The target was the lactose/cellobiose-specific IIA subunit of the Pelosinus phosphotransferase system (PTS).

Target sequence: MEHIAFTLILHAGNARSYCFEALNFARIGKHKEAFECLNESTKELQKAHTLQTNLLQTEAKGEKQEMNLLVVHAQDHLMNALLARDLIKEMIGMIQERSS

Starting minibinder sequence: SARKEMLLEFLRVLEKDYSEELSQTALLREVLQEIVADRRARTGDAGRAARESAAVEAFYEFLKSGAERRFRIFVRIALEMLRREQ

The predicted pose of the binder on its target:
Amino acid sequence: MEHIAFTLILHAGNARSYCFEALNFARIGKHKEAFECLNESTKELQKAHTLQTNLLQTEAKGEKQEMNLLVVHAQDHLMNALLARDLIKEMIGMIQERSS
Amino acid sequence: SARKEMLLEFLRVLEKDYSEELSQTALLREVLQEIVADRRARTGDAGRAARESAAVEAFYEFLKSGAERRFRIFVRIALEMLRREQ
């Protein structure tokens, strides 16, 4: 259980970091690199979603699992990463408009 | 104990995540203010730029205070759990 929560935190954190790396690339006009970073962020979010689904399926099967701070933080971290990606996609669009 | 070691590792993760979130929130604020300033330069609309800049600062404070509140809550509970392991 702890491995799944820490791994979820890792992938959510990676996804968030890729989003901010994309923002930095877009800021300096490197839009191809920005979108490549957004693609990497999406891949990390897909991995995080798989782990989240595994946690939910364990609960649905009636397997005992300890609700703990790691799992709560992991879910919070994932939700924050998803919001950051959506926000940064919009910001990159705004940056591209100023370049037009 | 294994539980104590896990809680100590969780505290390190919380601190790292909080530090990164603050740095990322500052970057977000910086880029948003650049977007506002660029739009002001292109349109000459200083009134809109002032309102947008104020909105960015309010958003930044909202994100920063949210990150701090979440960090304090998780740390407080983790420290209480560590205290009970002794």

All structures were computer models, and all effects on binding were predicted from them, not measured.

Round 1 tried E21M/E34N, whose predicted affinity came out far behind that of the starting design, the first incumbent. Binder Glu34 had formed a salt bridge with target Arg27, while binder Glu21 had grazed target Arg16 and Asn80. The variant could not be placed reliably, perhaps because it lost two negative charges facing arginines.

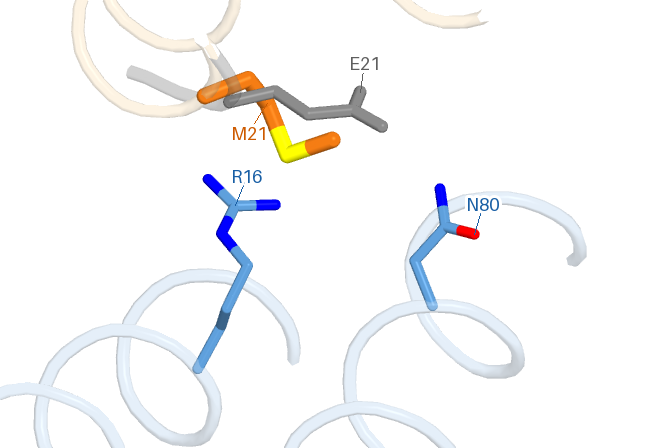
E21M beside target Arg16 and Asn80, with the old side chain gray, the new one orange and target residues blue. Here and below, any dashes link polar atoms that lie close in one sampled model; the description keeps to bonds found in a majority of the models.

In round 2, L28I/F74I, modelled with the target, was seemingly no different as a binder and was not kept. Binder Ile28 lay against target Phe20, Leu87 and Met91, as leucine had. Binder Ile74 only brushed target Leu69 and His73, where phenylalanine had packed, suggesting that the ring was dispensable.

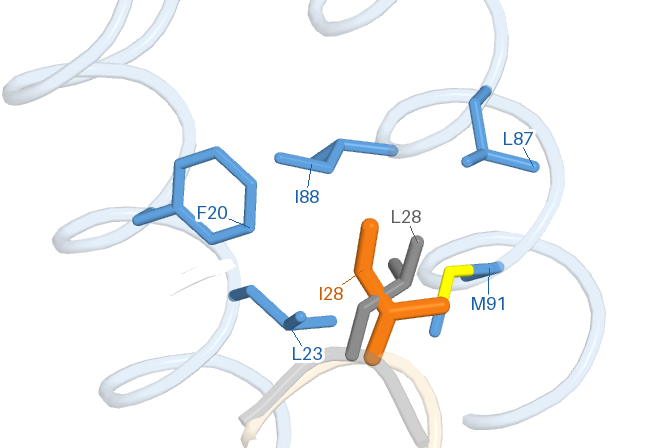
L28I among target Phe20, Leu87 and Met91.

For R3E/E9R/Q24E/L28K in round 3, predicted affinity was far lower than the incumbent's. No dependable complex emerged. Likely liabilities were binder Lys28, a charge in the hydrophobic patch around target Leu87, and binder Glu3, which replaced a salt bridge to target Glu66 with a pairing of like charges.

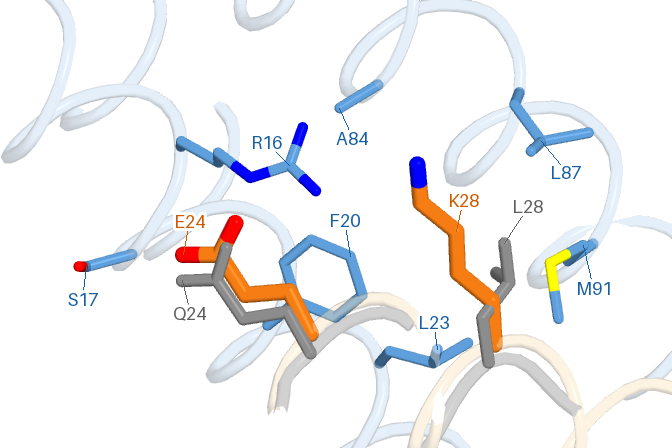
L28K and Q24E, laid onto the incumbent's pose, near target Arg16, Phe20, Leu87 and Met91.

The round 4 variant, T25S/F74Y, looked like a far worse binder in the prediction. Its placement was uncertain. Binder Thr25 had made no lasting contact, so suspicion fell on the added hydroxyl of binder Tyr74, which may have fitted poorly against target Leu69, Val72 and His73.

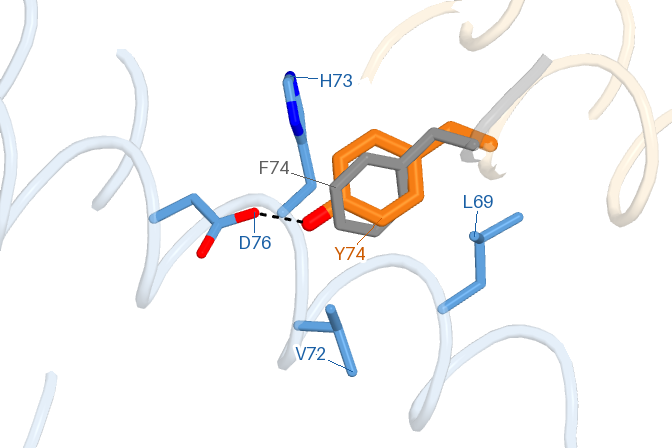
F74Y beside target Leu69, Val72, His73 and Asp76.

In round 5, R3Y/F10Y/L27Q/R70Q seemed, as modelled, to bind less strongly than the incumbent. Binder Tyr10 added a hydrogen bond to target His73, and binder Gln27 bonded to target Asn24 and the Phe20 backbone. These apparently did not repay the lost salt bridges from binder Arg3 and Arg70 to target Glu66 and Asp76, or the reduced packing on target Phe6 and Phe20.

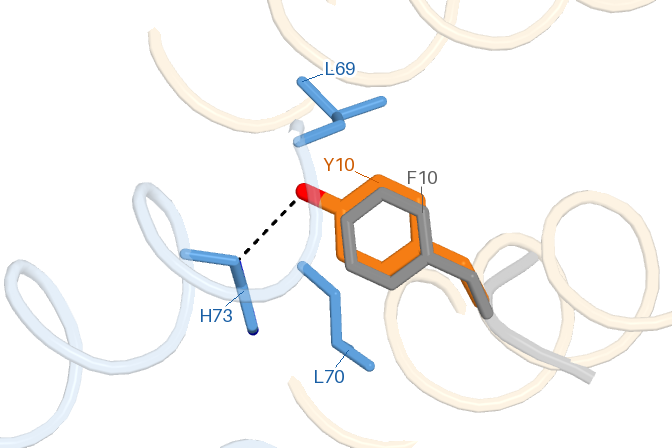
F10Y against target Leu69, Leu70 and His73.

The computed affinity of T25D/V31Y, in round 6, came out far behind the incumbent's. Binder Val31 had nestled among target Leu23, Arg27 and Met91. Tyrosine was plausibly too large there, although with no trustworthy pose the new aspartate could not be cleared of blame.

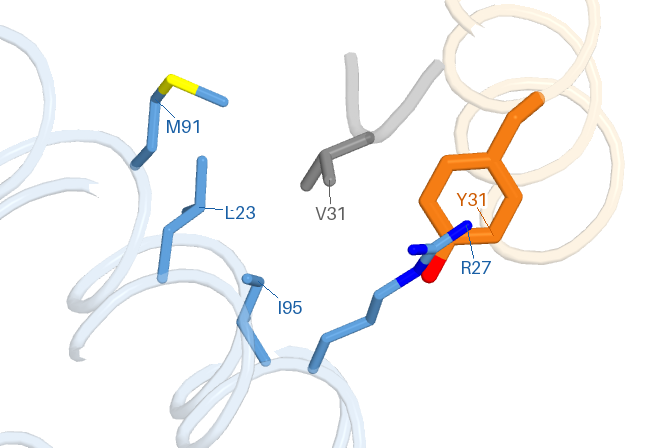
V31Y, laid onto the incumbent's pose, among target Leu23, Arg27 and Met91.

Round 7 modelled D17R/E21Q, seemingly a weaker binder. Binder Asp17 had hydrogen-bonded to target His73 and rested against target His77, whereas the longer arginine merely skimmed target Ile9, Leu10 and Gly13. Binder position 21 remained peripheral, so the lost histidine contacts were the likelier cause.

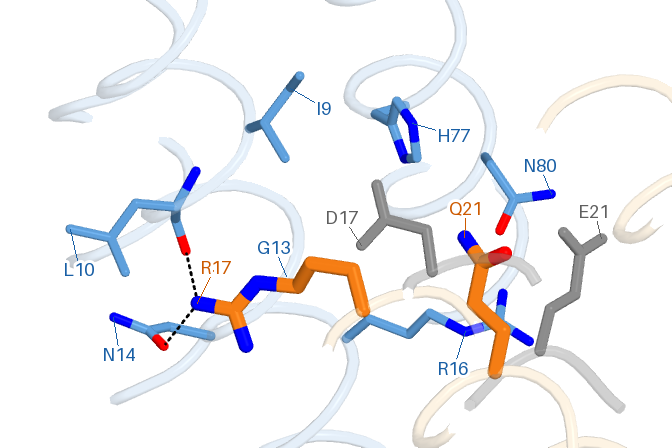
D17R and E21Q near target Ile9, Arg16, His77 and Asn80.

With L27R/L32V in round 8, expected affinity was far lower than the incumbent's. Binder Leu27 and Leu32 had covered target Phe20 and Met91, respectively. Charging one and shortening the other probably eroded this hydrophobic surface, and no convincing arrangement was found.

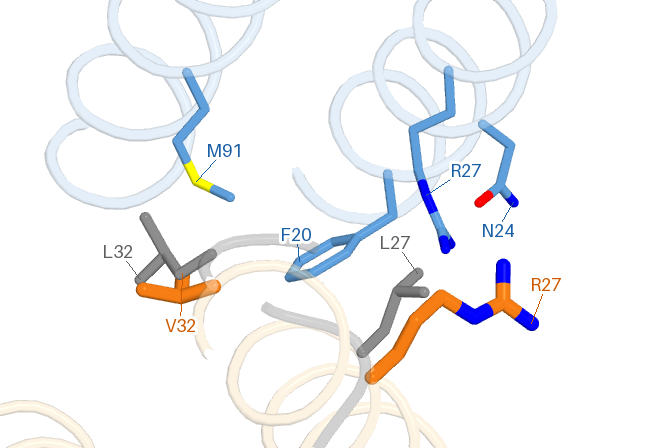
L27R and L32V near target Phe20, Asn24, Arg27 and Met91.

In round 9, F10G/D17T/E34T/F74Y looked like a far worse binder by prediction. It could not be positioned with confidence. Glycine removed the binder ring that had spanned target Leu69, Leu70 and His73, and may have loosened the first helix. The binder also gave up its acidic partners for target His73 and Arg27, so no single cause stood out.

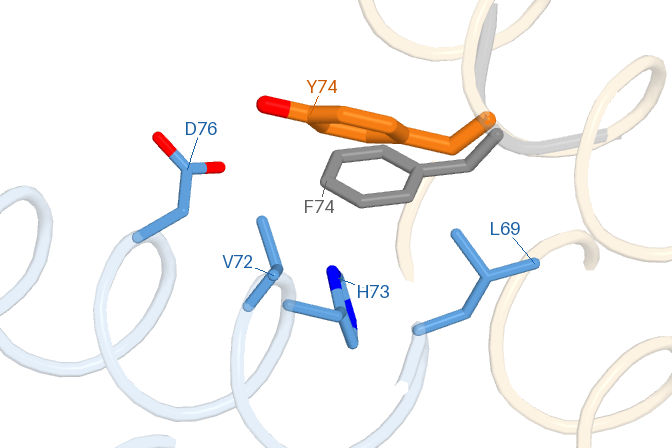
F74Y, laid onto the incumbent's pose, beside target Leu69, Val72, His73 and Asp76.

In round 10, it seemed from the model that R3K/M81L bound more strongly, and it became the incumbent. Binder Lys3 preserved the salt bridge to target Glu66, and binder Leu81, like methionine, scarcely reached target Leu69. The contacts did not explain the gain.

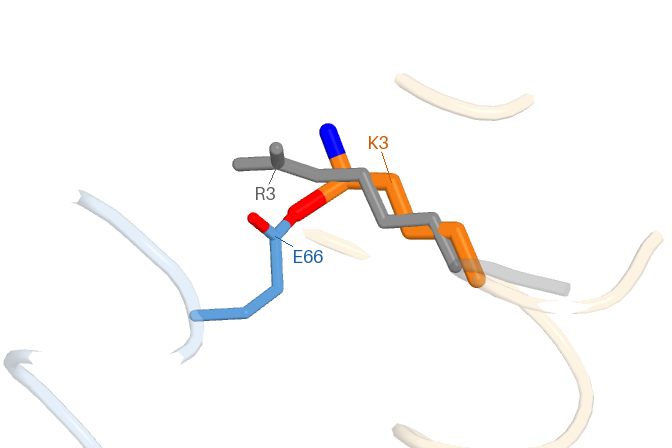
R3K beside target Glu66.

Set against this incumbent, the predicted affinity of Q24M/F74Q in round 11 came out far behind. No reliable pose was obtained. Methionine could not reproduce the hydrogen bond from binder Gln24 to target Arg16, and glutamine offered target Leu69 and Val72 less nonpolar surface than binder Phe74 had. Either could have mattered.

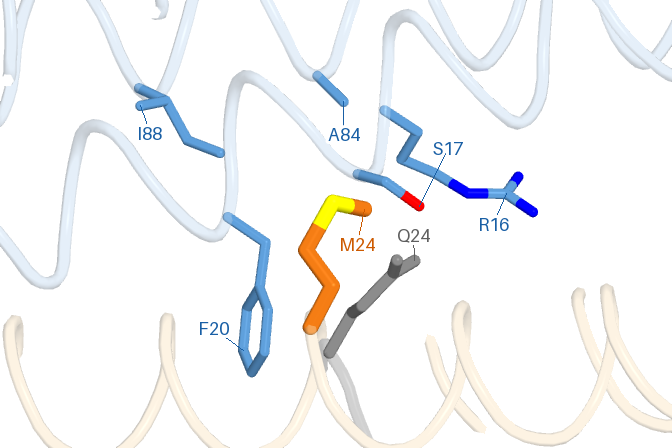
Q24M near target Arg16, Ser17 and Phe20.

Q24D/R70H, modelled in round 12, was seemingly a far weaker binder. Binder Asp24 gained a salt bridge to target Arg16, and binder Asp17 a hydrogen bond to target His77. However, the shorter, mostly neutral binder His70 lost the salt bridge to target Asp76, which may have outweighed both gains.

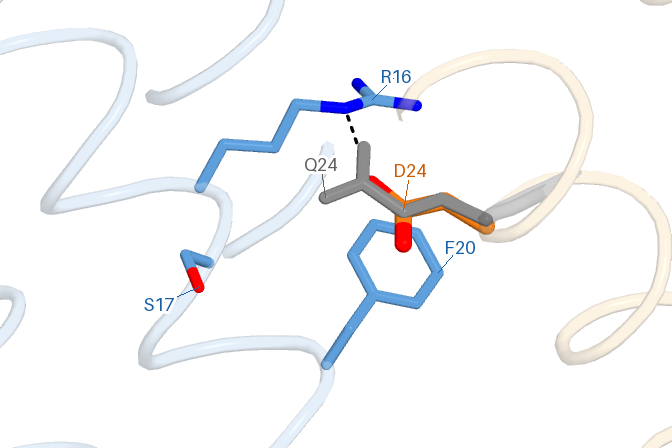
Q24D near target Arg16, Ser17 and Phe20.

In round 13, the computed affinity of K3M/E9R was lower than the incumbent's. Binder Arg9 leaned on target Phe6 as glutamate had. Binder Met3 still touched target Glu66 but could not pair with its charge, the more probable source of the decline.

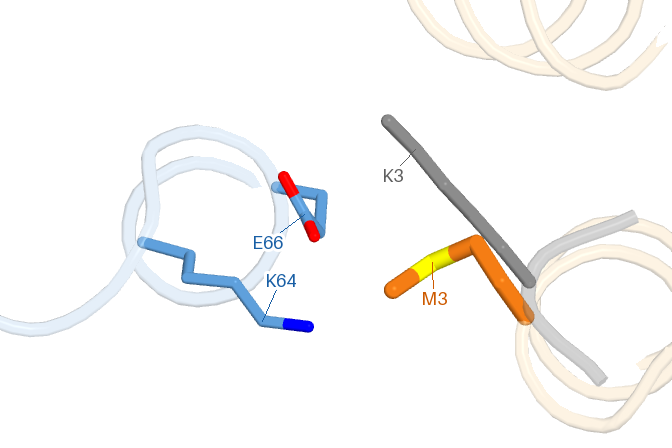
K3M beside target Lys64 and Glu66.

The round 14 variant, Q24H/F74K, looked like a better binder in the prediction and became the incumbent. Binder His24 retained the hydrogen bond to target Arg16 and the packing on target Phe20. On the second helix, binder Lys74 lost target Val72 but still lay along target Leu69 and His73, adding a hydrogen bond to that histidine and a salt bridge to target Asp76. A nonpolar stem with a charged tip appeared to suit this mixed surface, though neither substitution was tested alone.

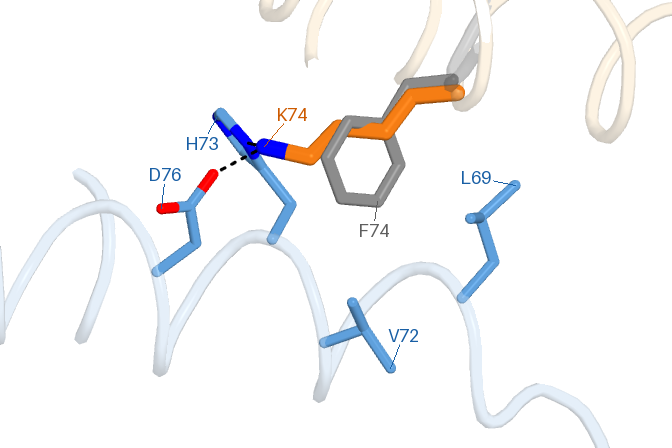
F74K beside target Leu69, Val72, His73 and Asp76.

In round 15, E5R/E9R was predicted to bind about as strongly as the incumbent and was set aside. Binder position 5 made no persistent contact either way, and binder position 9 stayed against target Phe6, a contact apparently indifferent to charge.

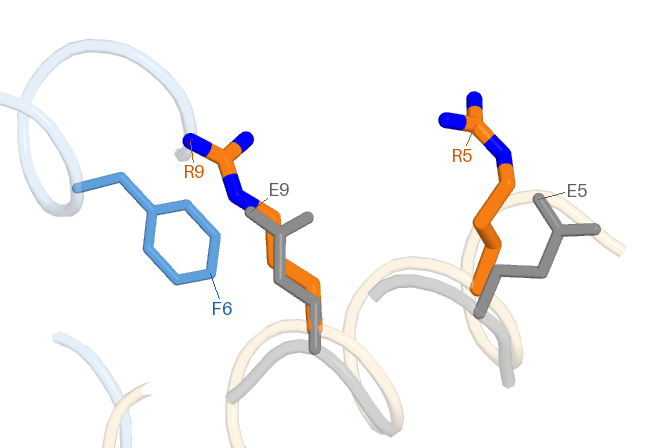
E9R and E5R with target Phe6.

The modelled affinity of A2E/E9R/L28M/I77K, in round 16, came out ahead, and all four substitutions were carried forward. Binder position 2 still had no steady partner, while binder Arg9, Met28 and Lys77 kept their predecessors' contacts with target Phe6, the Phe20/Leu87/Met91 patch and Leu69, respectively. New packing appeared elsewhere, from binder Met6 and Leu7 to target Glu66 and from binder Leu81 to target Gln65. The binder may have settled more closely, but no one substitution could be credited.

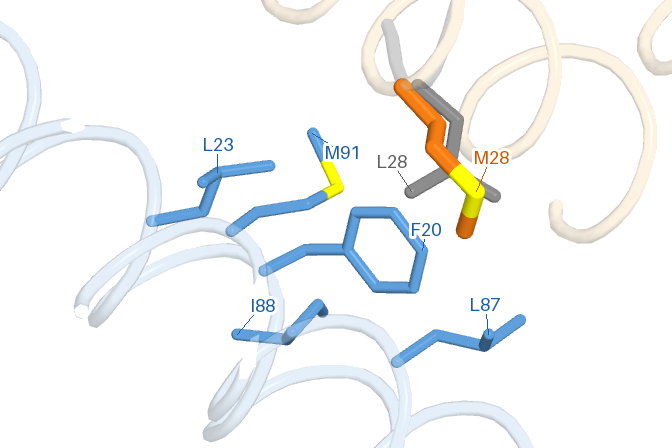
L28M among target Phe20, Leu87 and Met91.

Round 17 modelled E20Y/H24M/M28W/K74Q, seemingly a far weaker binder than the incumbent. It had no credible placement. The substitutions removed binder Glu20 and His24 from around target Arg16, along with the charge that paired binder Lys74 with target Asp76. Tryptophan may also have overfilled the patch that had accepted leucine, isoleucine and methionine.

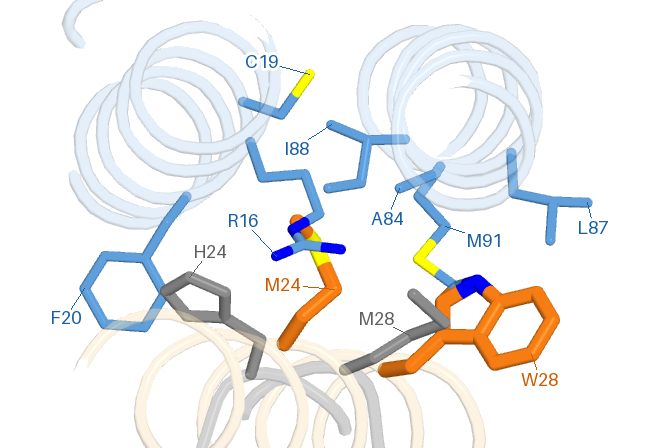
H24M and M28W near target Arg16, Phe20, Leu87 and Met91.

The best design overall was that of round 16, which carried A2E/R3K/E9R/Q24H/L28M/F74K/I77K/M81L. Its interface was modelled with confidence, and its predicted binding was far better than the starting design's.

Final sequence: SEKKEMLLRFLRVLEKDYSEELSHTALMREVLQEIVADRRARTGDAGRAARESAAVEAFYEFLKSGAERRFRIKVRKALELLRREQ

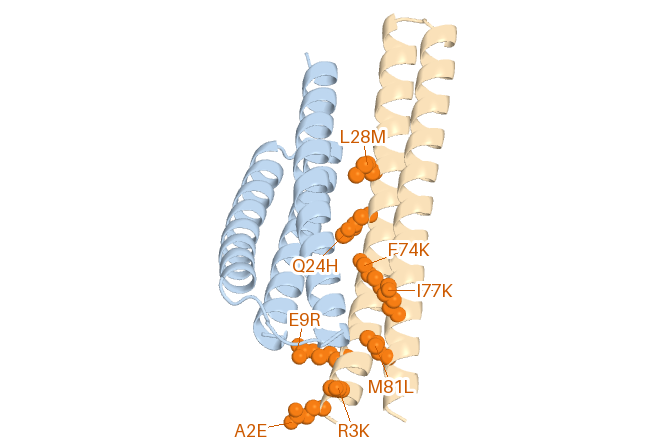
The final complex, with the target pale blue, the binder pale orange and side chains that differ from the start as orange spheres.

The predictions favored a binder whose first helix covered two largely hydrophobic areas. In one, binder Phe10 lay against target Leu69, Leu70 and His73. In the other, moderately sized nonpolar side chains at binder positions 27, 28, 31, 32 and 35 covered target Phe20, Leu23, Leu87, Met91, Met94 and Ile95.

Around these, the favored designs matched the target's polar groups. Binder Asp17 met target His73 and His77, histidine or glutamine at binder position 24 hydrogen-bonded to target Arg16, and binder Glu30 and Glu34 paired with target Arg27. Long, positive side chains suited binder position 3, facing target Glu66, and binder positions 70 and 74, facing target Asp76, although the first showed only packing in the final model.

Because substitutions always came in groups, the features to avoid remained inferences. The predictions disfavored binders with charge at 27 or 28, bulky rings at 28 or 31, methionine at 24, tyrosine or glutamine at 74, or loss of the original charge at 3, 17, 34 or 70.